# Side-chain replacements in a minibinder for a Mov34/MPN/PAD-1 family protein

The target is a Mov34/MPN/PAD-1 family protein from Mycobacteriales, or possibly one domain of it: MNFSPSVIITDEAMDIMLTAGLAELPYETGGILAGFRTEDQVVVTRAAVVPDADSSRREYQLHKRSATEELARLKIGTSAVVGFVGDWHTHPADVPPSSIDVTSLEFVARSAGDLVALVVLPFHQGEPRPVHVRVGRQLGSARLNRRARVTIHHAPLTITSVKAEDLERSAESALKSKETPAT

The starting binder has 65 residues: MKMSSEEFLILILDAVAAEMLKKYPAEKAREFGLKLIKIFAPKEKQEEFEKILDELIEKYQKENQ

Computed backbone of the complex, before any changes:
């Protein structure tokens, strides 16, 4: 098993998630992650809050329709390279992703047909604790039954002060260079 | 996108050198390129990519003469 993914998150995206998480304690909150990816990295340039209609529940649930609407809003005025790359939510206690969280990540990876990230932000007594990151990967290179498999990975996290717009522009330029080297 | 992070990094560094040297001194292009290397390259390969960045900057400086 030679697949070793990593996740990059901008300061901008982290600030949105931490701010929303603190504001909703002791309840969970969450939303979507947007950016771009390579074969082995998920680059989160932006995050958005997607409120759970039943905020009184102990566990956050990301509803597909609300996520789709928020993704559309988030993409207005951004580079075409920006797309859905995963989701996030908070824990009001310092606990890792649950089996339900992992099952949800498997479903999201299968639905996307690509690498997706899950970012879980735990808190302890109102203070942020180390972030948990997982990557779901649908195995698309295998024939037939392997396309249905999803593997879940722990992934190292890099937080960067490079601005979302600068990362997105760099990615867009790199893709253009590959597509049209003569023009 | 369907390329490794290292392939992607080479393309980004090439684009940075090509475009930034049109408007900025080499020092500024190098500074930004180093930030991208720190983001995308594993620690043990960063020196290797720094050499690649320096070669790309030199290449595009010559082309701009």
């Amino acid at each position: 098993m030679n697949f070793s993914p990593s996740v990059i998150i901008t300061d901008e995206a982290m600030d949105i998630m931490l701010t929303a998480g603190l504001a909703e304690l002791p309840y969970e909150t969450g939303g979507i992650l947007a950016g771009f990816r390579t074969e082995d990295q998920v680059v989160v340039t932006r995050a958005a809050v997607v409120p759970d209609a039943d905020s009184s529940r102990r566990e956050y649930q990301l509803h597909k329709r609300s996520a789709t609407e928020e993704l559309a809003r988030l993409k207005i005025g951004t580079s075409a390279v920006v797309g859905f790359v995963g989701d996030w939510h908070t824990h009001p206690a310092d606990v890792p992703p649950s089996s339900i969280d992992v099952t949800s990540l498997e479903f999201v990876a299968r639905s996307a047909g690509d690498l997706v990230a899950l970012v879980v932000l735990p808190f302890h007594q109102g203070e942020p604790r180390p972030v948990h990151v997982r990557v779901g990967r649908q195995l698309g290179s295998a024939r037939l039954n392997r396309r249905a498999r999803v593997t879940i990975h722990h992934a190292p996290l890099t937080i960067t002060s490079v601005k979302a717009e600068d990362l997105e522009r760099s990615a867009e330029s790199a893709l253009k260079s590959k597509e049209t080297p003569a023009t | 996108m369907k390329m490794s992070s290292e392939e992607f990094l080479i393309l980004i560094l090439d684009a940075v050198a090509a475009e930034m040297l049109k408007k900025y001194p080499a020092e500024k292009a190098r500074e930004f390129g180093l930030k991208l290397i720190k983001i995308f390259a594993p620690k043990e390969k960063q020196e290797e990519f720094e050499k690649i960045l320096d070669e790309l900057i030199e290449k595009y400086q010559k082309e701009n003469q």

The target's site includes a helical stretch from D166 to K178, strand residues I8, Q41, V43, T158 and T160, and loop residues F36 to D40 and V162. The binder meets it with an N-terminal loop and two helices.

None of these binders has been made or assayed, so every structure and binding effect is a prediction. Each round is compared with the baseline, the best design up to that point.

## Round 1: L11R+I39V

What happens with arginine in the binder's first helix and valine in its second?

Prediction: The pair outperforms the starting design in silico and becomes the baseline. R11 keeps leucine's contacts with target A174 and K178 and adds a hydrogen bond to the backbone of target S177. V39 still rests against target I8 and T160, although both it and binder K35 lose contact with target V162. Either replacement could be responsible.

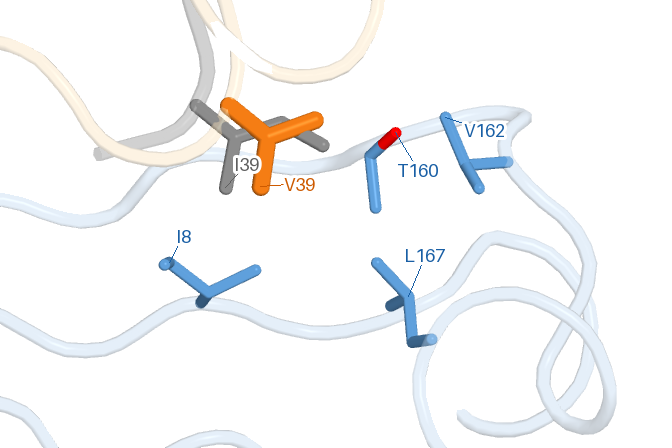
I39V near target I8, T160, V162 and L167, with the old side chain gray, the new one orange and target residues blue. Each close-up shows one of several predicted models, with close polar atoms joined by dashes; the description keeps to bonds found in a majority of the models.

## Round 2: M3H

Can histidine stand in for methionine in the binder's N-terminal loop?

Prediction: M3H is expected to reduce affinity sharply. M3 forms a backbone-to-backbone hydrogen bond with target E39 and leans on target K178, whereas the variant has no reliable placement. A polar ring may fit poorly where a flexible, nonpolar chain lay.

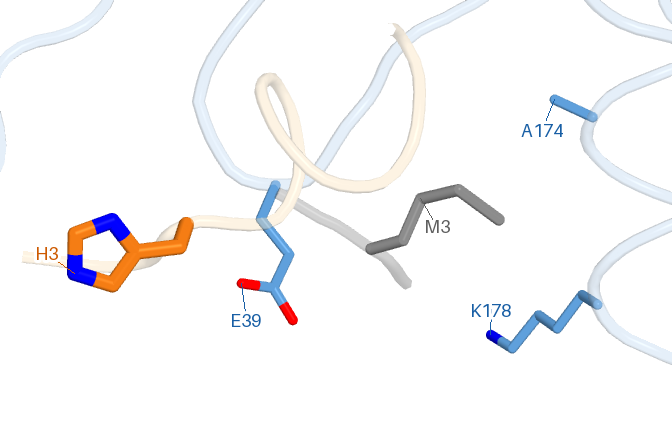
M3H laid onto the baseline's pose, with target E39, A174 and K178.

## Round 3: S5L+R11F

How do two hydrophobic side chains fare in the first helix?

Prediction: The variant underperforms badly in silico. Binder S5 hydrogen-bonds to target D40 and touches Q41, while R11 bonds to the target's S177 backbone. Neither new side chain can form such bonds, which may explain why no trustworthy pose emerges, but their effects cannot be separated.

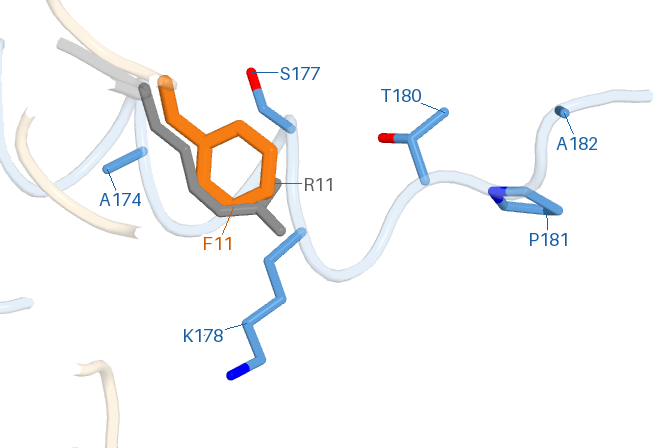
R11F with target A174, S177, K178, T180, P181 and A182.

## Round 4: F40N

What does asparagine do at position 40 in the second helix?

Prediction: A large reduction in affinity is expected. Binder F40 sits against target I8 and L167 and makes a backbone hydrogen bond to Q41. With N40, the binder's position becomes uncertain, probably because a small polar amide cannot cover that hydrophobic patch.

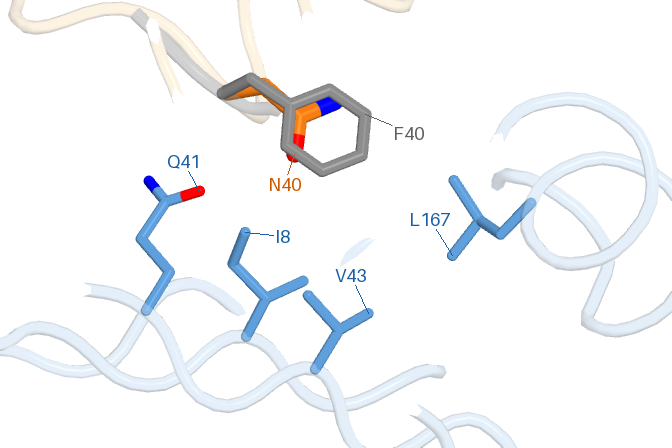
F40N laid onto the baseline's pose, with target I8, Q41, V43 and L167.

## Round 5: S4H+K38L

What follows from histidine in the loop and leucine in the second helix?

Prediction: Together they are expected to enhance affinity, and both enter the baseline. Binder S4 only grazes target T38, E39 and D40, whereas H4 lies against D40 and hydrogen-bonds to it. Binder K38 has no lasting target contact, and L38 merely brushes target T158. Binder A15 also gains contact with target S173. The histidine offers the more obvious explanation, though this round does not isolate it.

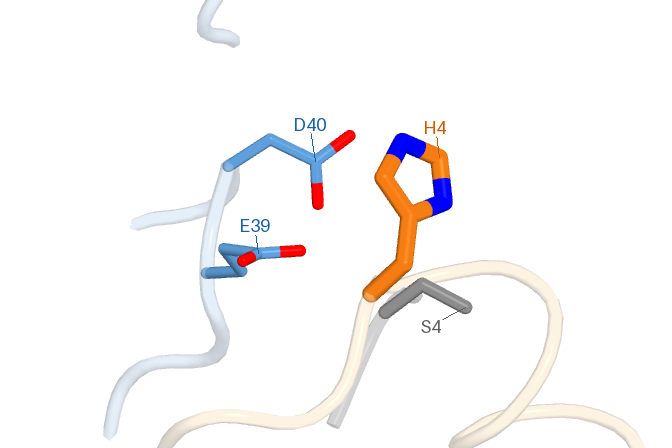
S4H beside target E39 and D40.

## Round 6: L36T+V39M

How does the second helix respond to threonine at 36 and methionine at 39?

Prediction: This pair underperforms by a wide margin in silico. In the baseline, L36 skims target V162, L167 and S170, and V39 meets target I8, T160 and V162. The variant cannot be placed with confidence. Methionine may be too long, or threonine, with its lower helix propensity, may unsettle the helix.

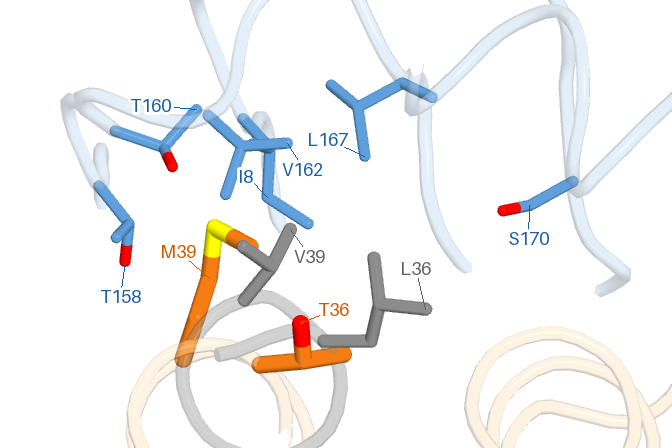
V39M and L36T with target I8, T158, T160, V162, L167 and S170.

## Round 7: K2R+R11E

What comes of arginine in the loop and a charge reversal at position 11?

Prediction: Affinity is expected to fall steeply. Binder K2 hardly reaches target E39, while R2 contacts target R37, T38 and E39 and forms a salt bridge with D114, but brings its positive charge close to R37. E11 keeps target A174 and loses both the K178 contact and the S177 hydrogen bond. Repulsion, the losses at position 11, or both could outweigh the added contacts.

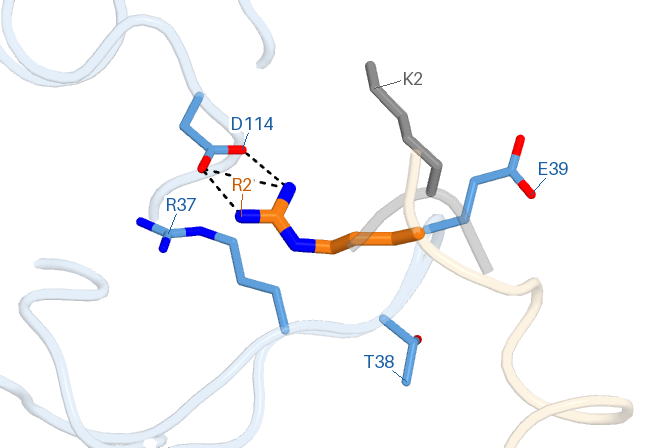
K2R among target R37, T38, E39 and D114.

## Round 8: L38K

What if binder position 38 returns to lysine?

Prediction: The variant performs about the same in silico, and the baseline keeps L38. Either side chain only brushes target T158. Because H4 is still present, this suggests that S4H supplies most of the gain in round 5.

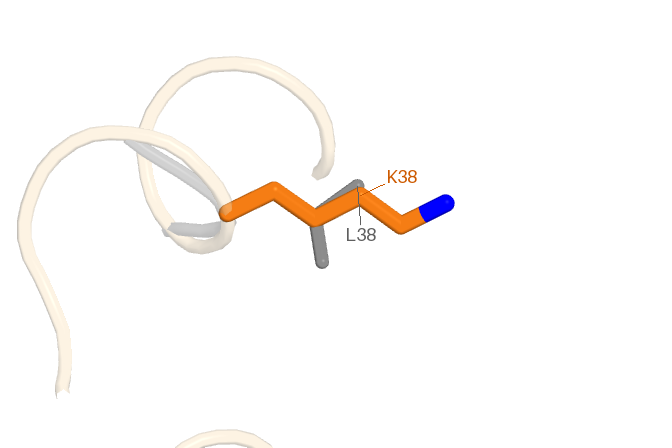
L38K, with no target residue close enough to be drawn.

## Round 9: F32L

Can leucine do the job of phenylalanine at position 32 in the second helix?

Prediction: F32L is expected to reduce affinity greatly. Binder F32 lies against target D166, while L32 makes no persistent contact with the target. Both are hydrophobic, so the ring's reach and flat face probably matter.

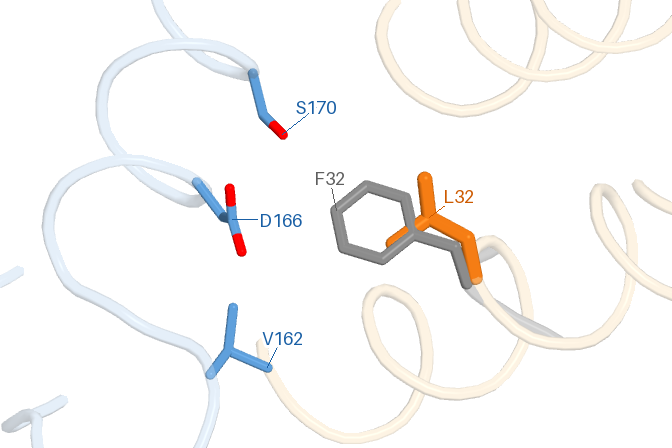
F32L with target V162, D166 and S170.

## Round 10: A15L

What does a larger side chain do at position 15 in the first helix?

Prediction: In silico, A15L underperforms heavily. Leucine touches target S173 just as alanine does, but binder F8 loses target L175 and binder R11 loses target A174. The extra bulk may push the binder's helix out of its close fit.

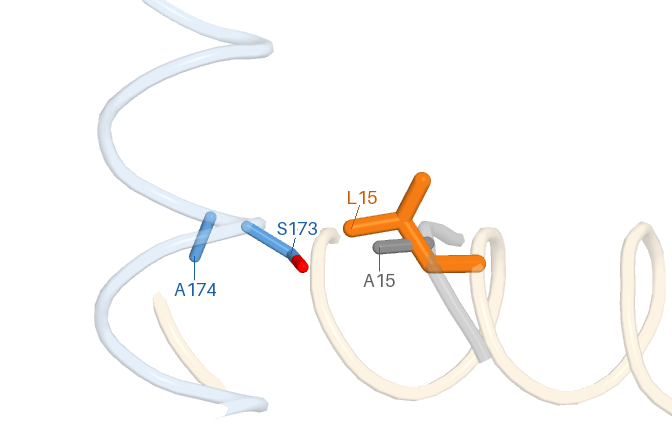
A15L beside target S173 and A174.

## Round 11: S5T+L36A

How does the binder fare with threonine at 5 and alanine at 36?

Prediction: A much reduced affinity is expected. T5 keeps serine's interactions with target D40 and Q41 and adds a hydrogen bond to target T38, while A36 gives up leucine's light contacts. Binder M1 gains contacts with target F36, R37 and L175. However, binder F8 loses target L175, A15 loses target S173, and F40 loses its bond to target Q41. The binder seems to shift, and either replacement could be the cause.

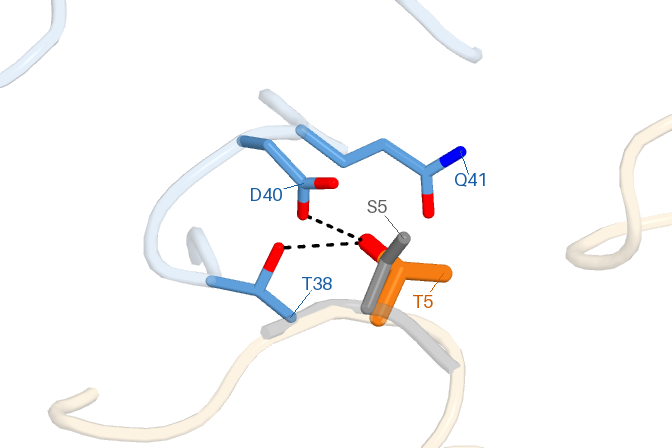
S5T with target T38, D40 and Q41.

## Round 12: F8E

What is the effect of glutamate at position 8 in the first helix?

Prediction: F8E severely underperforms the baseline in silico. Binder F8 nestles among target F36, T38, A171, A174 and L175, and the variant has no dependable pose. Removing the ring and putting a charge in this mostly nonpolar pocket are both likely to be costly.

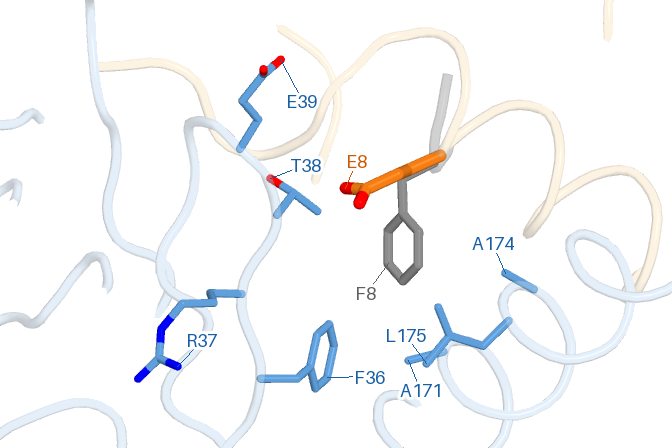
F8E laid onto the baseline's pose, with target F36, R37, T38, E39, A171, A174 and L175.

## Round 13: V39I

What if binder position 39 goes back to isoleucine?

Prediction: The reversal is expected to reduce affinity substantially. Both side chains contact target I8, T160 and V162. With I39, binder F32 and K35 gain target V162, while binder F40 trades target I8 and F36 for V43. One extra carbon may be enough to displace the neighboring ring. This supports a role for I39V in round 1.

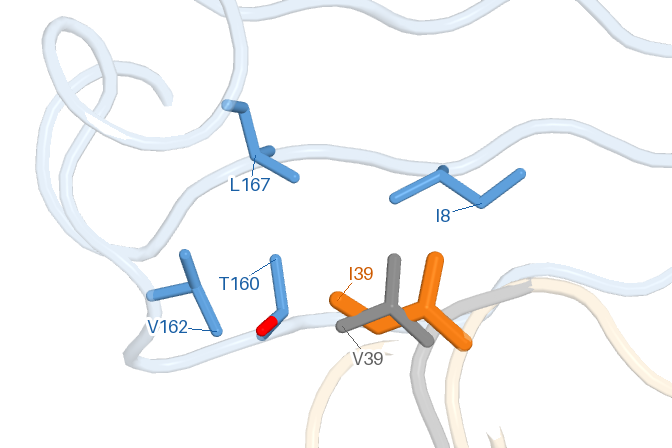
V39I with target I8, T160, V162 and L167.

## Round 14: F8L+F32S

What happens when an aromatic ring in each helix is replaced?

Prediction: The pair underperforms drastically in silico. The baseline's F8 occupies the pocket around target F36 and A171, and its F32 meets target D166; with L8 and S32, no convincing complex is modelled. Losing the ring at 32 is already costly in round 9, so the effect of leucine at 8 remains unresolved.

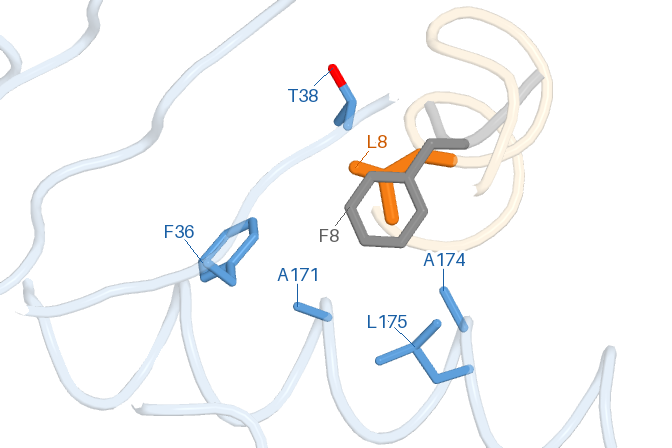
F8L with target F36, T38, A171, A174 and L175.

## Round 15: I12A

What does shortening position 12 in the first helix do?

Prediction: I12A is expected to enhance affinity and joins the baseline. Binder I12 presses against target S170, whereas A12 only skims S170 and A174. Binder M1 gains a backbone hydrogen bond with target R37 and contact with L175, and binder K2 gains a backbone bond to target K178. Meanwhile, binder F8, A15 and F40 lose target L175, S173 and F36, respectively. The smaller residue may let the binder settle so that its N-terminal loop engages better.

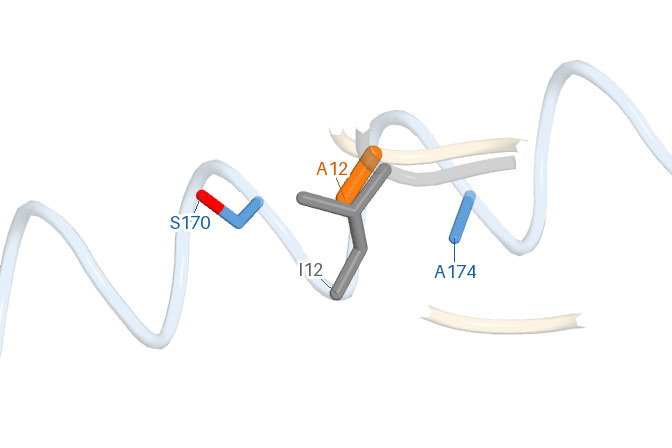
I12A beside target S170 and A174.

## Round 16: R11F+L36M

How do phenylalanine at 11 and methionine at 36 work together?

Prediction: They underperform in silico, and the baseline stands. F11 keeps arginine's contacts with target A174, S177 and K178 but not its hydrogen bonds to S177. M36 rests against target L167, which L36 only grazes. Binder E7 gains a salt bridge with target K178, F32 gains target V162, and F40 gains target V43 but loses its bond to Q41. The missing hydrogen bonds may explain the decline, though neither replacement is isolated.

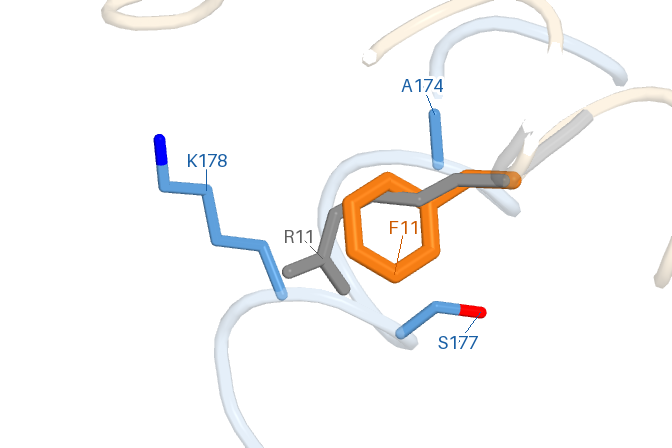
R11F with target A174, S177 and K178.

## The final design

The best design comes from round 15 and carries S4H+L11R+I12A+K38L+I39V. It far outperforms the starting binder in silico, and its interface is predicted with confidence.

Its sequence is: MKMHSEEFLIRALDAVAAEMLKKYPAEKAREFGLKLILVFAPKEKQEEFEKILDELIEKYQKENQ

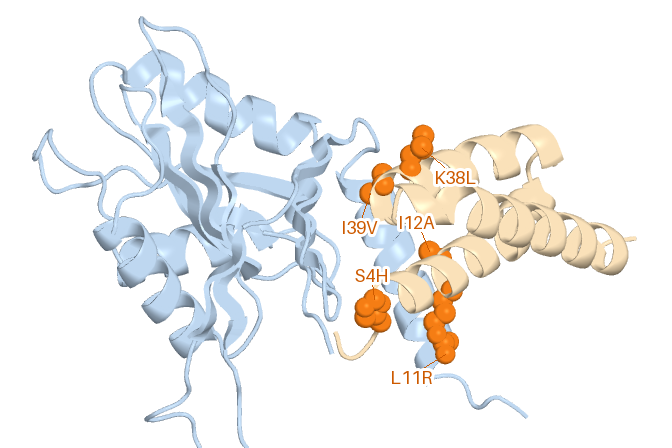
The whole final complex, with the target pale blue, the binder pale orange and the side chains that differ from the start as orange spheres.

## What does this target want from a binder?

The predictions favor aromatic anchors: binder F8 in the pocket around target F36, A171 and A174, F40 against target I8 and L167, and F32 against target D166. Beside them, small residues do best, with alanine at 12 and 15 facing the target's helix and valine at 39 facing its strands.

In the binder's loop, the models prefer methionine at 3 and histidine at 4, which joins S5 in hydrogen-bonding to target D40. Arginine at 11 offers both packing and hydrogen bonds at target S177. The evidence for S5, R11 and L36 is less direct, since each is only changed alongside another residue. Position 38 accepts leucine or lysine.

The predictions argue against polar or charged residues at binder positions 8 and 40, loss of the ring at 32, and added bulk at 12, 15 or 39. Extra contacts alone are a poor guide, as several variants gain them and still underperform in silico.